# Fitting a minibinder to ribosomal protein S15

Let's begin with a tyrosine, one residue from the end of the target's chain, whose ring offers both a surface to lean on and a hydroxyl for hydrogen bonding. It belongs to 30S ribosomal protein S15 from Candidatus Collierbacteria, and our sequence may be just one domain of that protein.

Here is the target: MKNEREIIRARTLTEEREKACAACNLLQQAQHEVRLQLKQAMIDQDAEKITSLRLQLKKNRRGYTGLRHLNKVLFRLRQYI

And here is the 81-residue starting binder: SNISEEDRQEIIALFDEISEAMAKGESAQTLFKITKKIVKKLKEKGLISQEQLIDYIKMARDALADDLPDSELLDANLLNN

Folding the sequences together gives this model.
């Protein structure tokens, strides 16, 4: 005796998590790339580029944290349906 | 769970909308707007109270606060739209 509604709901939740994970993965990839650029800028002693890249890393980390927190809100909202 | 299947599918479509927006890297303002649509729809269908609506919108705003314009951070503007 299978509950078709529960199966559809579980599949939908899995798809939603995968899309949210993709956004987080893109941000993590961007952070890694910026960290590599920062390392090179520090070797080059390029103070302006160091400052710019550190600000970019801070912004990217804030975006990642915000998406994680928003996903928690969305999962709670999904429980009502 | 006293909503019709049509209403459930309408709300699921909103969850799909925000998942796609997150995967595309859409702005915090866009994500906040879609989240408010979800919360307002849940309240409209009697699934959450007005107090819960305000709380969930505040939680979403706080999650996205670093990337939202200052006007969105004011309590006076929470229910606009």
């Amino acid at each position: 005796m299978k509950n078709e509604r529960e199966i559809i709901r579980a599949r939908t939740l899995t798809e939603e998590r995968e899309k949210a994970c993709a956004a987080c993965n893109l941000l993590q990839q961007a952070q890694h790339e910026v960290r590599l650029q920062l390392k090179q800028a520090m070797i080059d002693q390029d103070a302006e580029k160091i400052t710019s890249l550190r600000l970019q890393l801070k912004k990217n980390r804030r975006g990642y944290t915000g998406l994680r927190h928003l996903n928690k809100v969305l999962f709670r909202l999904r429980q009502y349906i | 769970s006293n909503i019709s299947e049509e209403d459930r599918q309408e709300i699921i479509a909103l969850f799909d909308e925000i998942s796609e927006a997150m995967a595309k890297g859409e702005s915090a303002q866009t994500l906040f707007k879609i989240t408010k649509k979800i919360v307002k729809k849940l309240k409209e269908k009697g699934l959450i109270s007005q107090e819960q609506l305000i709380d969930y919108i505040k939680m979403a705003r706080d999650a996205l606060a670093d990337d939202l314009p200052d006007s969105e951070l004011l309590d006076a503007n929470l229910l606009n739209n």

Every structure and outcome we discuss is computed, with nothing measured at the bench.

Our tyrosine is the target's Y80. Nearby run its hydrophobic L67, L70, V73, L74, L77 and I81, with charged R5, R9, E16, K19, R62 and R76 around them. The binder meets this surface with three helices and their loops. Each step changes the best binder so far, which we call the working design.

## Step 1: A to L at position 23

The binder's A23, in helix 1, only grazes the target's K19, A23 and L26. We change it to leucine, and what follows for predicted binding is enhancement.

L23 rests against the target's K19 and A22, probably filling space that alanine cannot reach. Farther along the helix, the binder's E5, R8 and I12 also engage the target's R9. This becomes the working design.

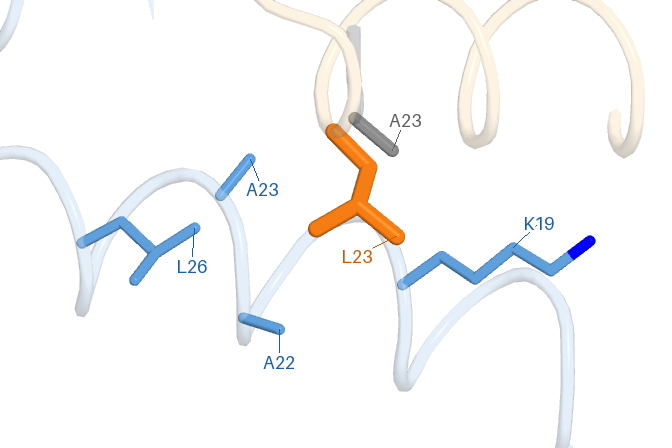
A to L at position 23 beside the target's K19, A22, A23 and L26, with the old side chain gray, the new one orange and the target blue. The close-ups each come from a single predicted structure, whose polar contacts are dashed; some don't hold up in repeat predictions, and the text doesn't count them.

## Step 2: Q to F at position 9, M to L at position 22

In helix 1, Q9 brushes the target's R9, while M22 lies against its A20, L67, L70 and N71. Swapping both is likely a setback for binding.

F9 finds little to hold, and L22 loses the target's L70 and N71. Methionine's longer, flexible chain may suit this spot better, though the pairing leaves the cause open. We keep neither.

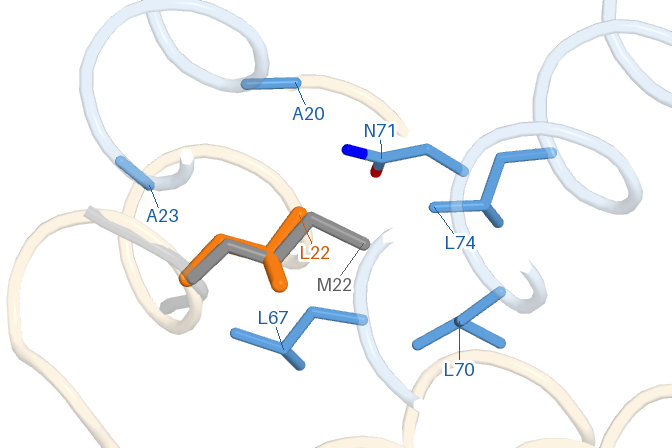
M to L at position 22, with the target's A20, L67, L70 and N71.

## Step 3: R to Y at position 8, I to L at position 11

The binder's R8 lies against the target's like-charged R9 and hydrogen-bonds to its I81 backbone; I11 also touches I81. The variant's affinity is estimated to be close to the working design's.

Y8 removes the charge conflict and bonds to the target's R9 backbone, while L11 still meets I81. The binder's F15 and S19 lose packing on the target's E16, so gains and losses may cancel. The working design stays.

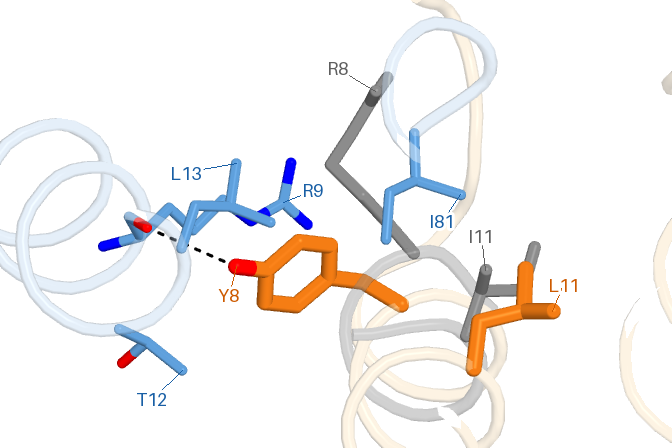
R to Y at position 8 and I to L at position 11, near the target's R9 and I81.

## Step 4: L to I at position 31

L31, in helix 2, sits against the target's L70. What we model here is isoleucine, and it appears to impair binding.

I31 hardly reaches the target's L67 and L70. The atoms are the same, but branching closer to the backbone apparently spoils the fit. Leucine stays.

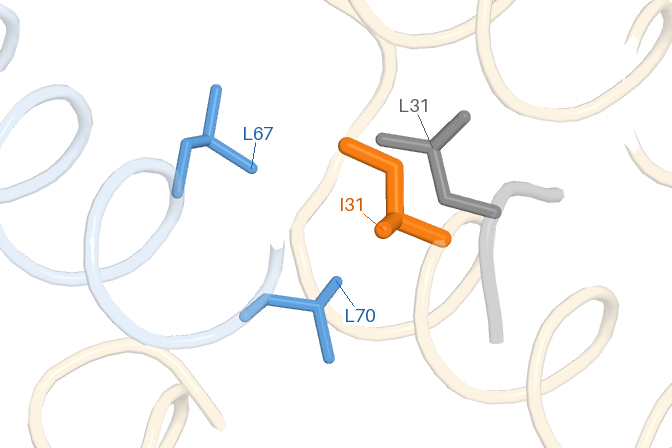
L to I at position 31, facing the target's L67 and L70.

## Step 5: S to D at position 19, L to A at position 47

The binder's S19 hydrogen-bonds to both side chain and backbone of the target's E16, and L47, in a loop, skims its Y80. We change both, and the predicted result is weaker binding.

D19 forms a salt bridge with the target's R78 but gives up the bonds to E16, while A47 settles against Y80. The binder's hold on the target's R9 loosens too. Serine's bonds may be worth more than the new bridge. We drop the pair.

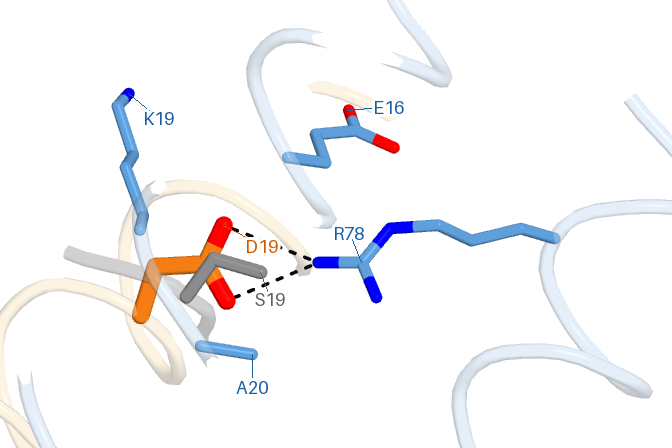
S to D at position 19, among the target's E16, K19 and R78.

## Step 6: E to W at position 5, F to Y at position 15

The binder's E5 pairs with the target's R9, and F15 nestles among its E16, L74, L77, R78 and I81. For binding, this pair of changes is likely a wash.

W5 trades the salt bridge for packing on the target's R5 and I8. Y15 loses the target's L77 but bonds to its L74 backbone. These look like even exchanges, and we carry neither forward.

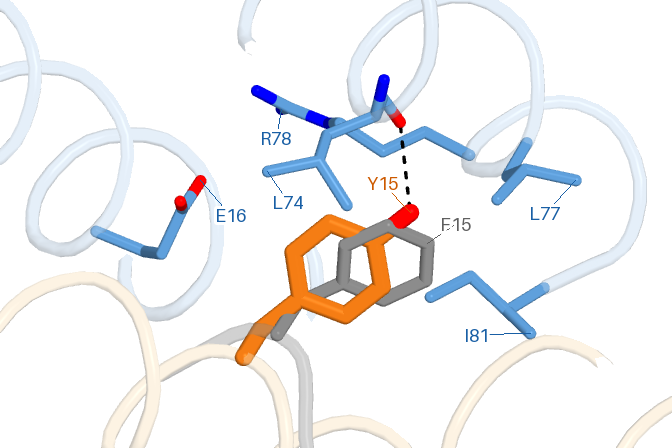
F to Y at position 15, surrounded by the target's E16, L74, L77, R78 and I81.

## Step 7: L to I at position 47

Back in the loop, L47 has only a glancing contact with the target's Y80. With isoleucine, estimated affinity stays near that of the working design.

I47 does lean on the ring, but extra contact at this edge seems to count for little. We keep leucine.

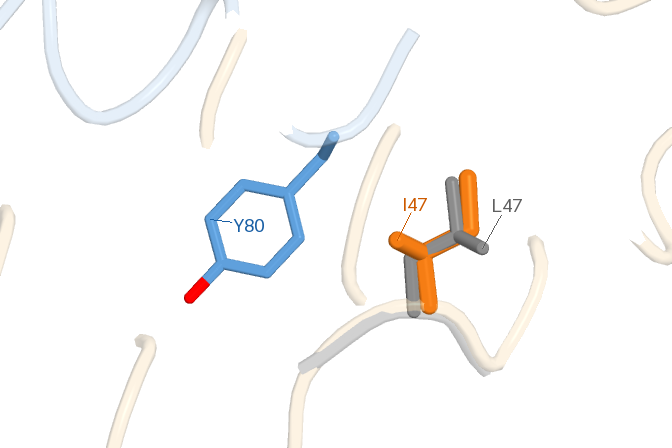
L to I at position 47, next to the target's Y80.

## Step 8: L to F at position 42, D to E at position 67

L42, in helix 2, touches the target's L77 and Y80, while the loop residue D67 pairs with its R62. Modeled together, the changes appear to leave binding unaffected.

F42 reaches the target's I81 as well, but the binder's V39 and Y56 lose some packing, perhaps through crowding. E67 loses the salt bridge. The working design stands.

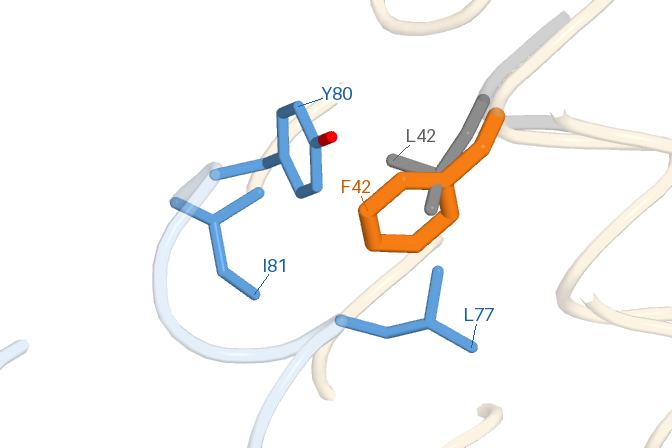
L to F at position 42, with the target's L77, Y80 and I81.

## Step 9: I to P at position 38, D to E at position 67

I38, in helix 2, lightly touches the target's L74 and L77, and D67 bridges to its R62. We replace both, and predicted binding suffers severely.

No reliable bound arrangement emerges. Since E67 is tolerated in step 8, suspicion falls on proline, which lacks the backbone hydrogen a helix needs. We discard the variant.

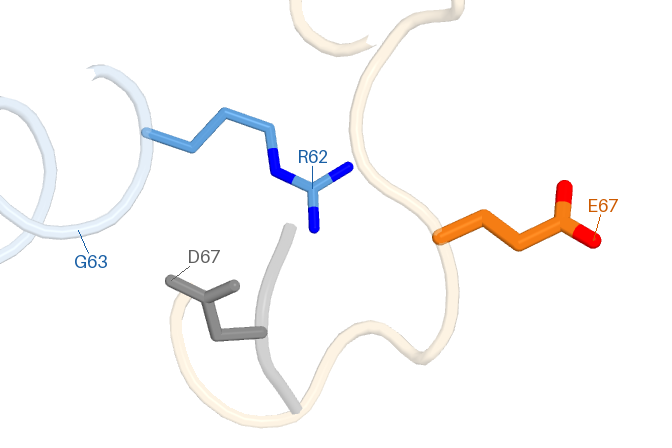
D to E at position 67 near the target's R62 and G63, with the variant laid onto the earlier design's pose.

## Step 10: S to E at position 19, D to Y at position 67

The binder's S19 holds the target's E16, and D67 holds its R62. This double change is a probable setback for binding.

Y67 lies on the target's R62 and G63 and bonds to their backbone, but E19 finds no steady partner, and contacts with the target's R9 fall away. An acid may be unwelcome beside the target's E16. We keep neither change.

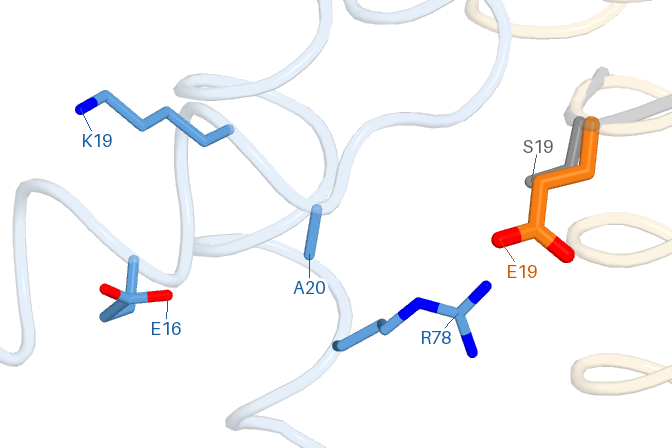
S to E at position 19, with the target's E16, K19, A20 and R78.

## Step 11: M to F at position 59, A to T at position 63

In helix 3, M59 covers the target's V73 and R76, and A63 fits against its H69 and L70. The variant's estimated affinity is lower than the working design's.

F59 retains only the target's V73, and T63 only H69. A rigid ring or a branched side chain may hold this helix off the surface, but we cannot separate them. Both are set aside.

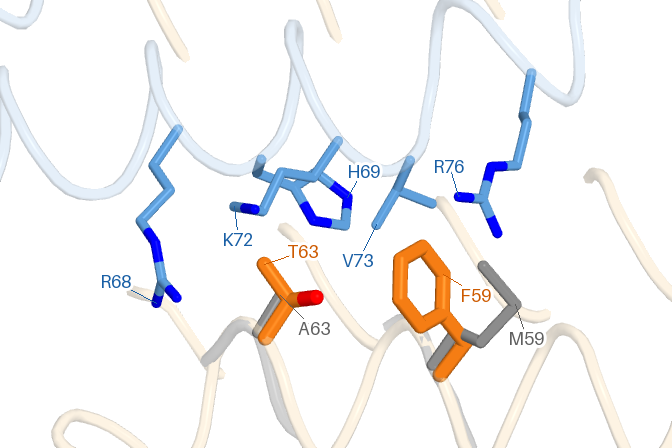
M to F at position 59 and A to T at position 63 by the target's H69, V73 and R76, with the old binder laid onto the new pose.

## Step 12: L to M at position 23

The binder's L23 rests on the target's K19 and A22. Here we model methionine, which appears to weaken binding.

M23 shifts to the target's A23, and the binder's E5 and R8 let go of its R9. Leucine's branched tip may seat the whole helix better than either alanine or methionine does. It stays.

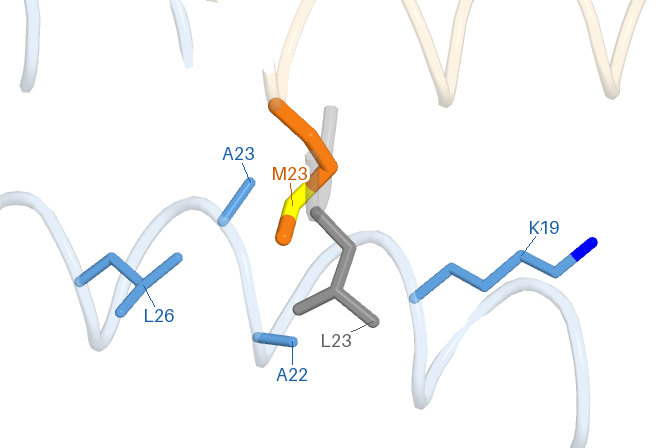
L to M at position 23, beside the target's K19, A22 and A23.

## Step 13: S to L at position 19, E to Q at position 20

S19 bonds to the target's E16, and its neighbor E20 pairs with the target's K19. We change both, and what follows in the prediction is impaired binding.

L19 spreads over the target's E16, K19 and A20, while Q20 scarcely meets K19. Added packing apparently cannot repay the lost hydrogen bonds and salt bridge. The working design is unchanged.

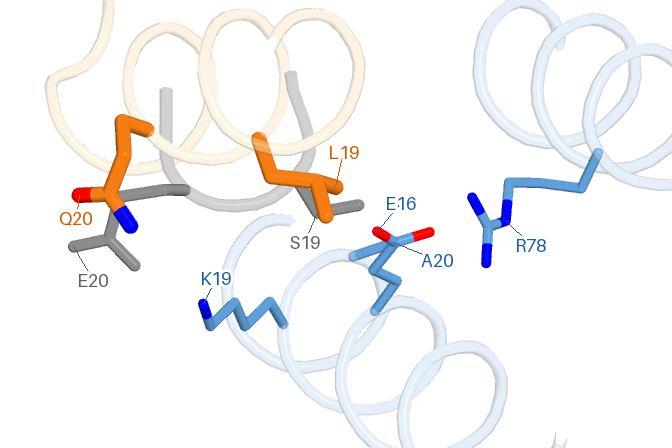
S to L at position 19 and E to Q at position 20, opposite the target's E16, K19 and A20.

## Step 14: I to W at position 18, S to E at position 19

The binder's I18 touches the target's L74, and S19 is bonded to its E16. These changes are likely a major setback for binding.

W18 extends to the target's L70 and N71, E19 only brushes K19, and contacts with R9 again slip. The loss exceeds that of step 10, which also has E19, so the bulky ring may be displacing helix 1. We take neither.

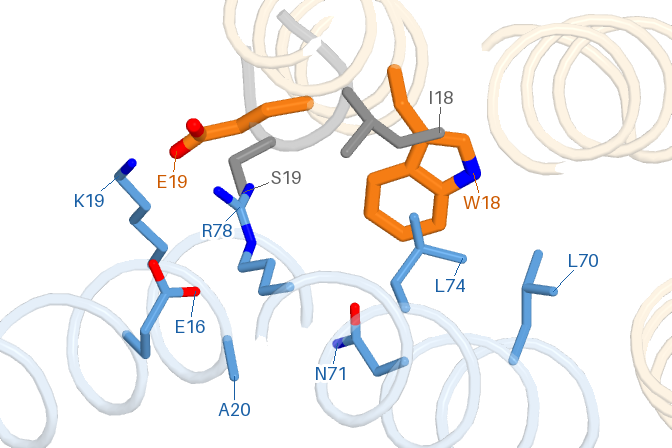
I to W at position 18 and S to E at position 19, with the target's E16, K19, L70, N71 and L74.

## Step 15: M to D at position 59, D to N at position 67

M59 lies across the target's V73 and R76, and D67 is paired with its R62. The variant's affinity is estimated to be higher than the working design's.

N67 rests on the target's R62 and bonds to its backbone, and the binder's L64 gains contact with the target's G66. D59 hardly touches V73, so its contacts explain little, though an acid may suit the nearby R76. We cannot divide the credit, and both enter the working design.

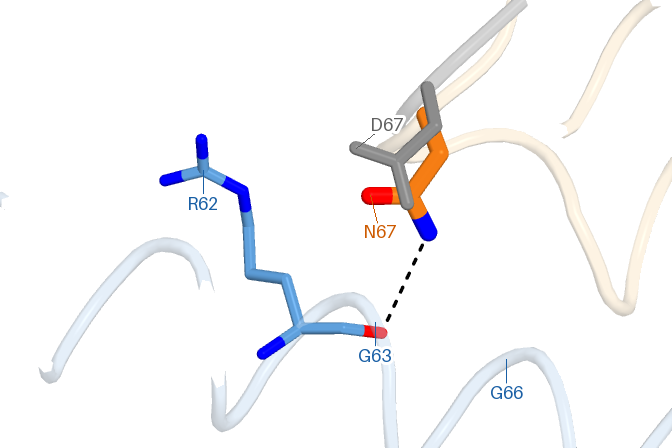
D to N at position 67, with the target's R62, G63 and G66.

## Step 16: Y to W at position 56

Y56, in helix 3, leans on the target's L77 and Y80 and hydrogen-bonds to the latter. Tryptophan, as modeled, appears to leave binding about where it is.

W56 preserves those contacts and adds the target's V73 and R76. But the binder's L42, Q52 and A63 each give up a contact, which may offset the gain. Tyrosine stays in the working design.

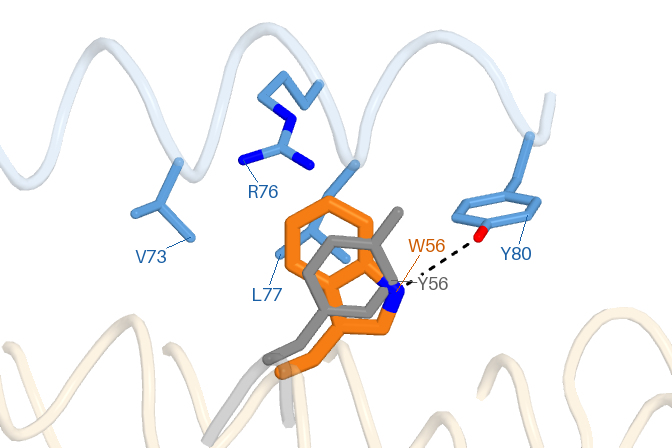
Y to W at position 56, against the target's V73, R76, L77 and Y80.

## Step 17: Q to D at position 9, Y to W at position 56

The binder's Q9 grazes the target's R9, and Y56 sits on its L77 and Y80. We change both, and predicted binding improves.

D9 forms salt bridges with the target's R5 and R9, while W56 sits as in step 16. Because tryptophan alone makes little difference, the gain probably comes from placing an acid between those arginines. Both changes go forward.

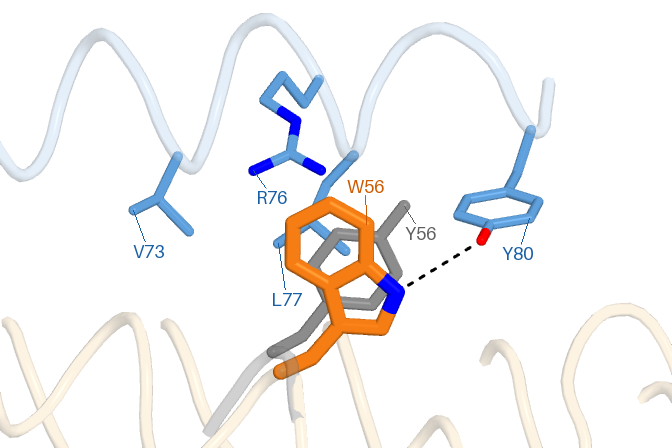
Y to W at position 56, with the target's V73, R76, L77 and Y80.

## Step 18: I to Y at position 18, N to W at position 67

I18 meets the target's L74, and N67 holds its R62 backbone. Introducing the two rings is likely a large setback for binding.

Y18 bonds to the target's N71, and W67 covers its R62, G63 and L67. Yet the binder's M22 and L31 lose the target's L70, and D59 loses a salt bridge it now makes with R76. Extra bulk may be prying existing contacts apart. We keep neither.

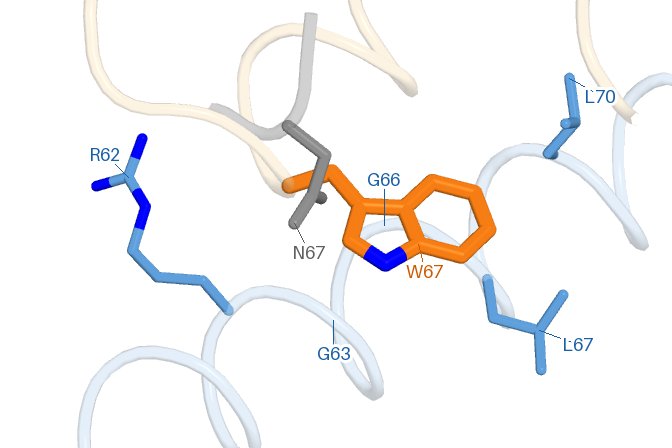
N to W at position 67, by the target's R62, G63, L67 and L70.

## Step 19: I to D at position 11, L to K at position 64

The binder's I11 lies against the target's I81, and L64 against its G66 and L70. This variant's estimated affinity is far below the working design's.

The model finds no convincing way to dock it. Both changes put charge against hydrophobic surface, where shedding water is costly, and either could be responsible. We discard them.

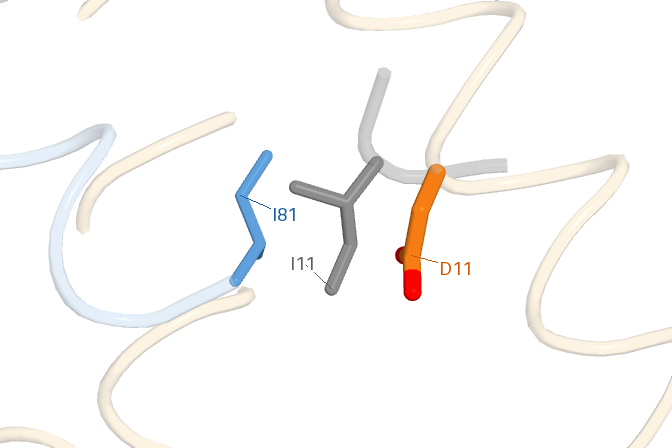
I to D at position 11 near the target's I81, with the variant laid onto the earlier design's pose.

## What this target wants

The best design is the one from step 17, with D9, L23, W56, D59 and N67. Its modeled interface is confident, and it is predicted to bind far better than the start.

Here is its sequence: SNISEEDRDEIIALFDEISEAMLKGESAQTLFKITKKIVKKLKEKGLISQEQLIDWIKDARDALADNLPDSELLDANLLNN

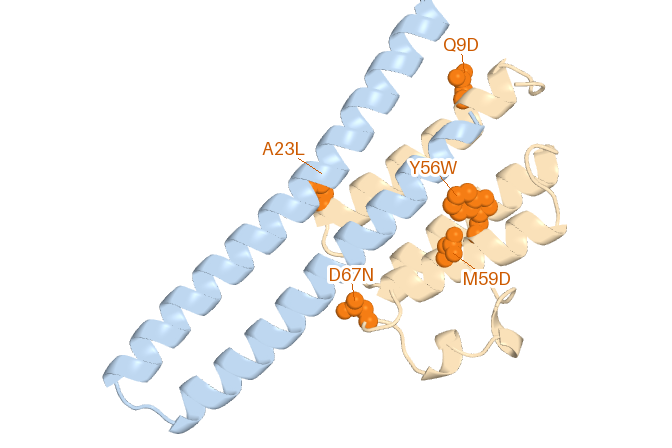
The whole final complex, with the target pale blue, the binder pale orange and side chains that differ from the start as orange spheres.

The predictions favor a closely fitted hydrophobic center. The binder's I11, F15 and I18 cover the target's L74, L77 and I81, while M22, L31, A63 and L64 gather around its L70. Shape matters: leucine beats isoleucine at position 31, and both alanine and methionine at position 23. Against the target's Y80, tyrosine and tryptophan serve about equally at position 56.

Around that center, the predictions favor well-placed polar groups: an acid at position 9 for the target's R5 and R9, small S19 for its E16, and E20 for its K19. D59 and N67, facing the target's R76 and R62, are favored as a pair.

They argue against proline in helix 2, charge on the hydrophobic contacts, large rings at position 18 and replacing S19, though each warning comes from paired changes. A new contact seems most useful when the existing ones survive it.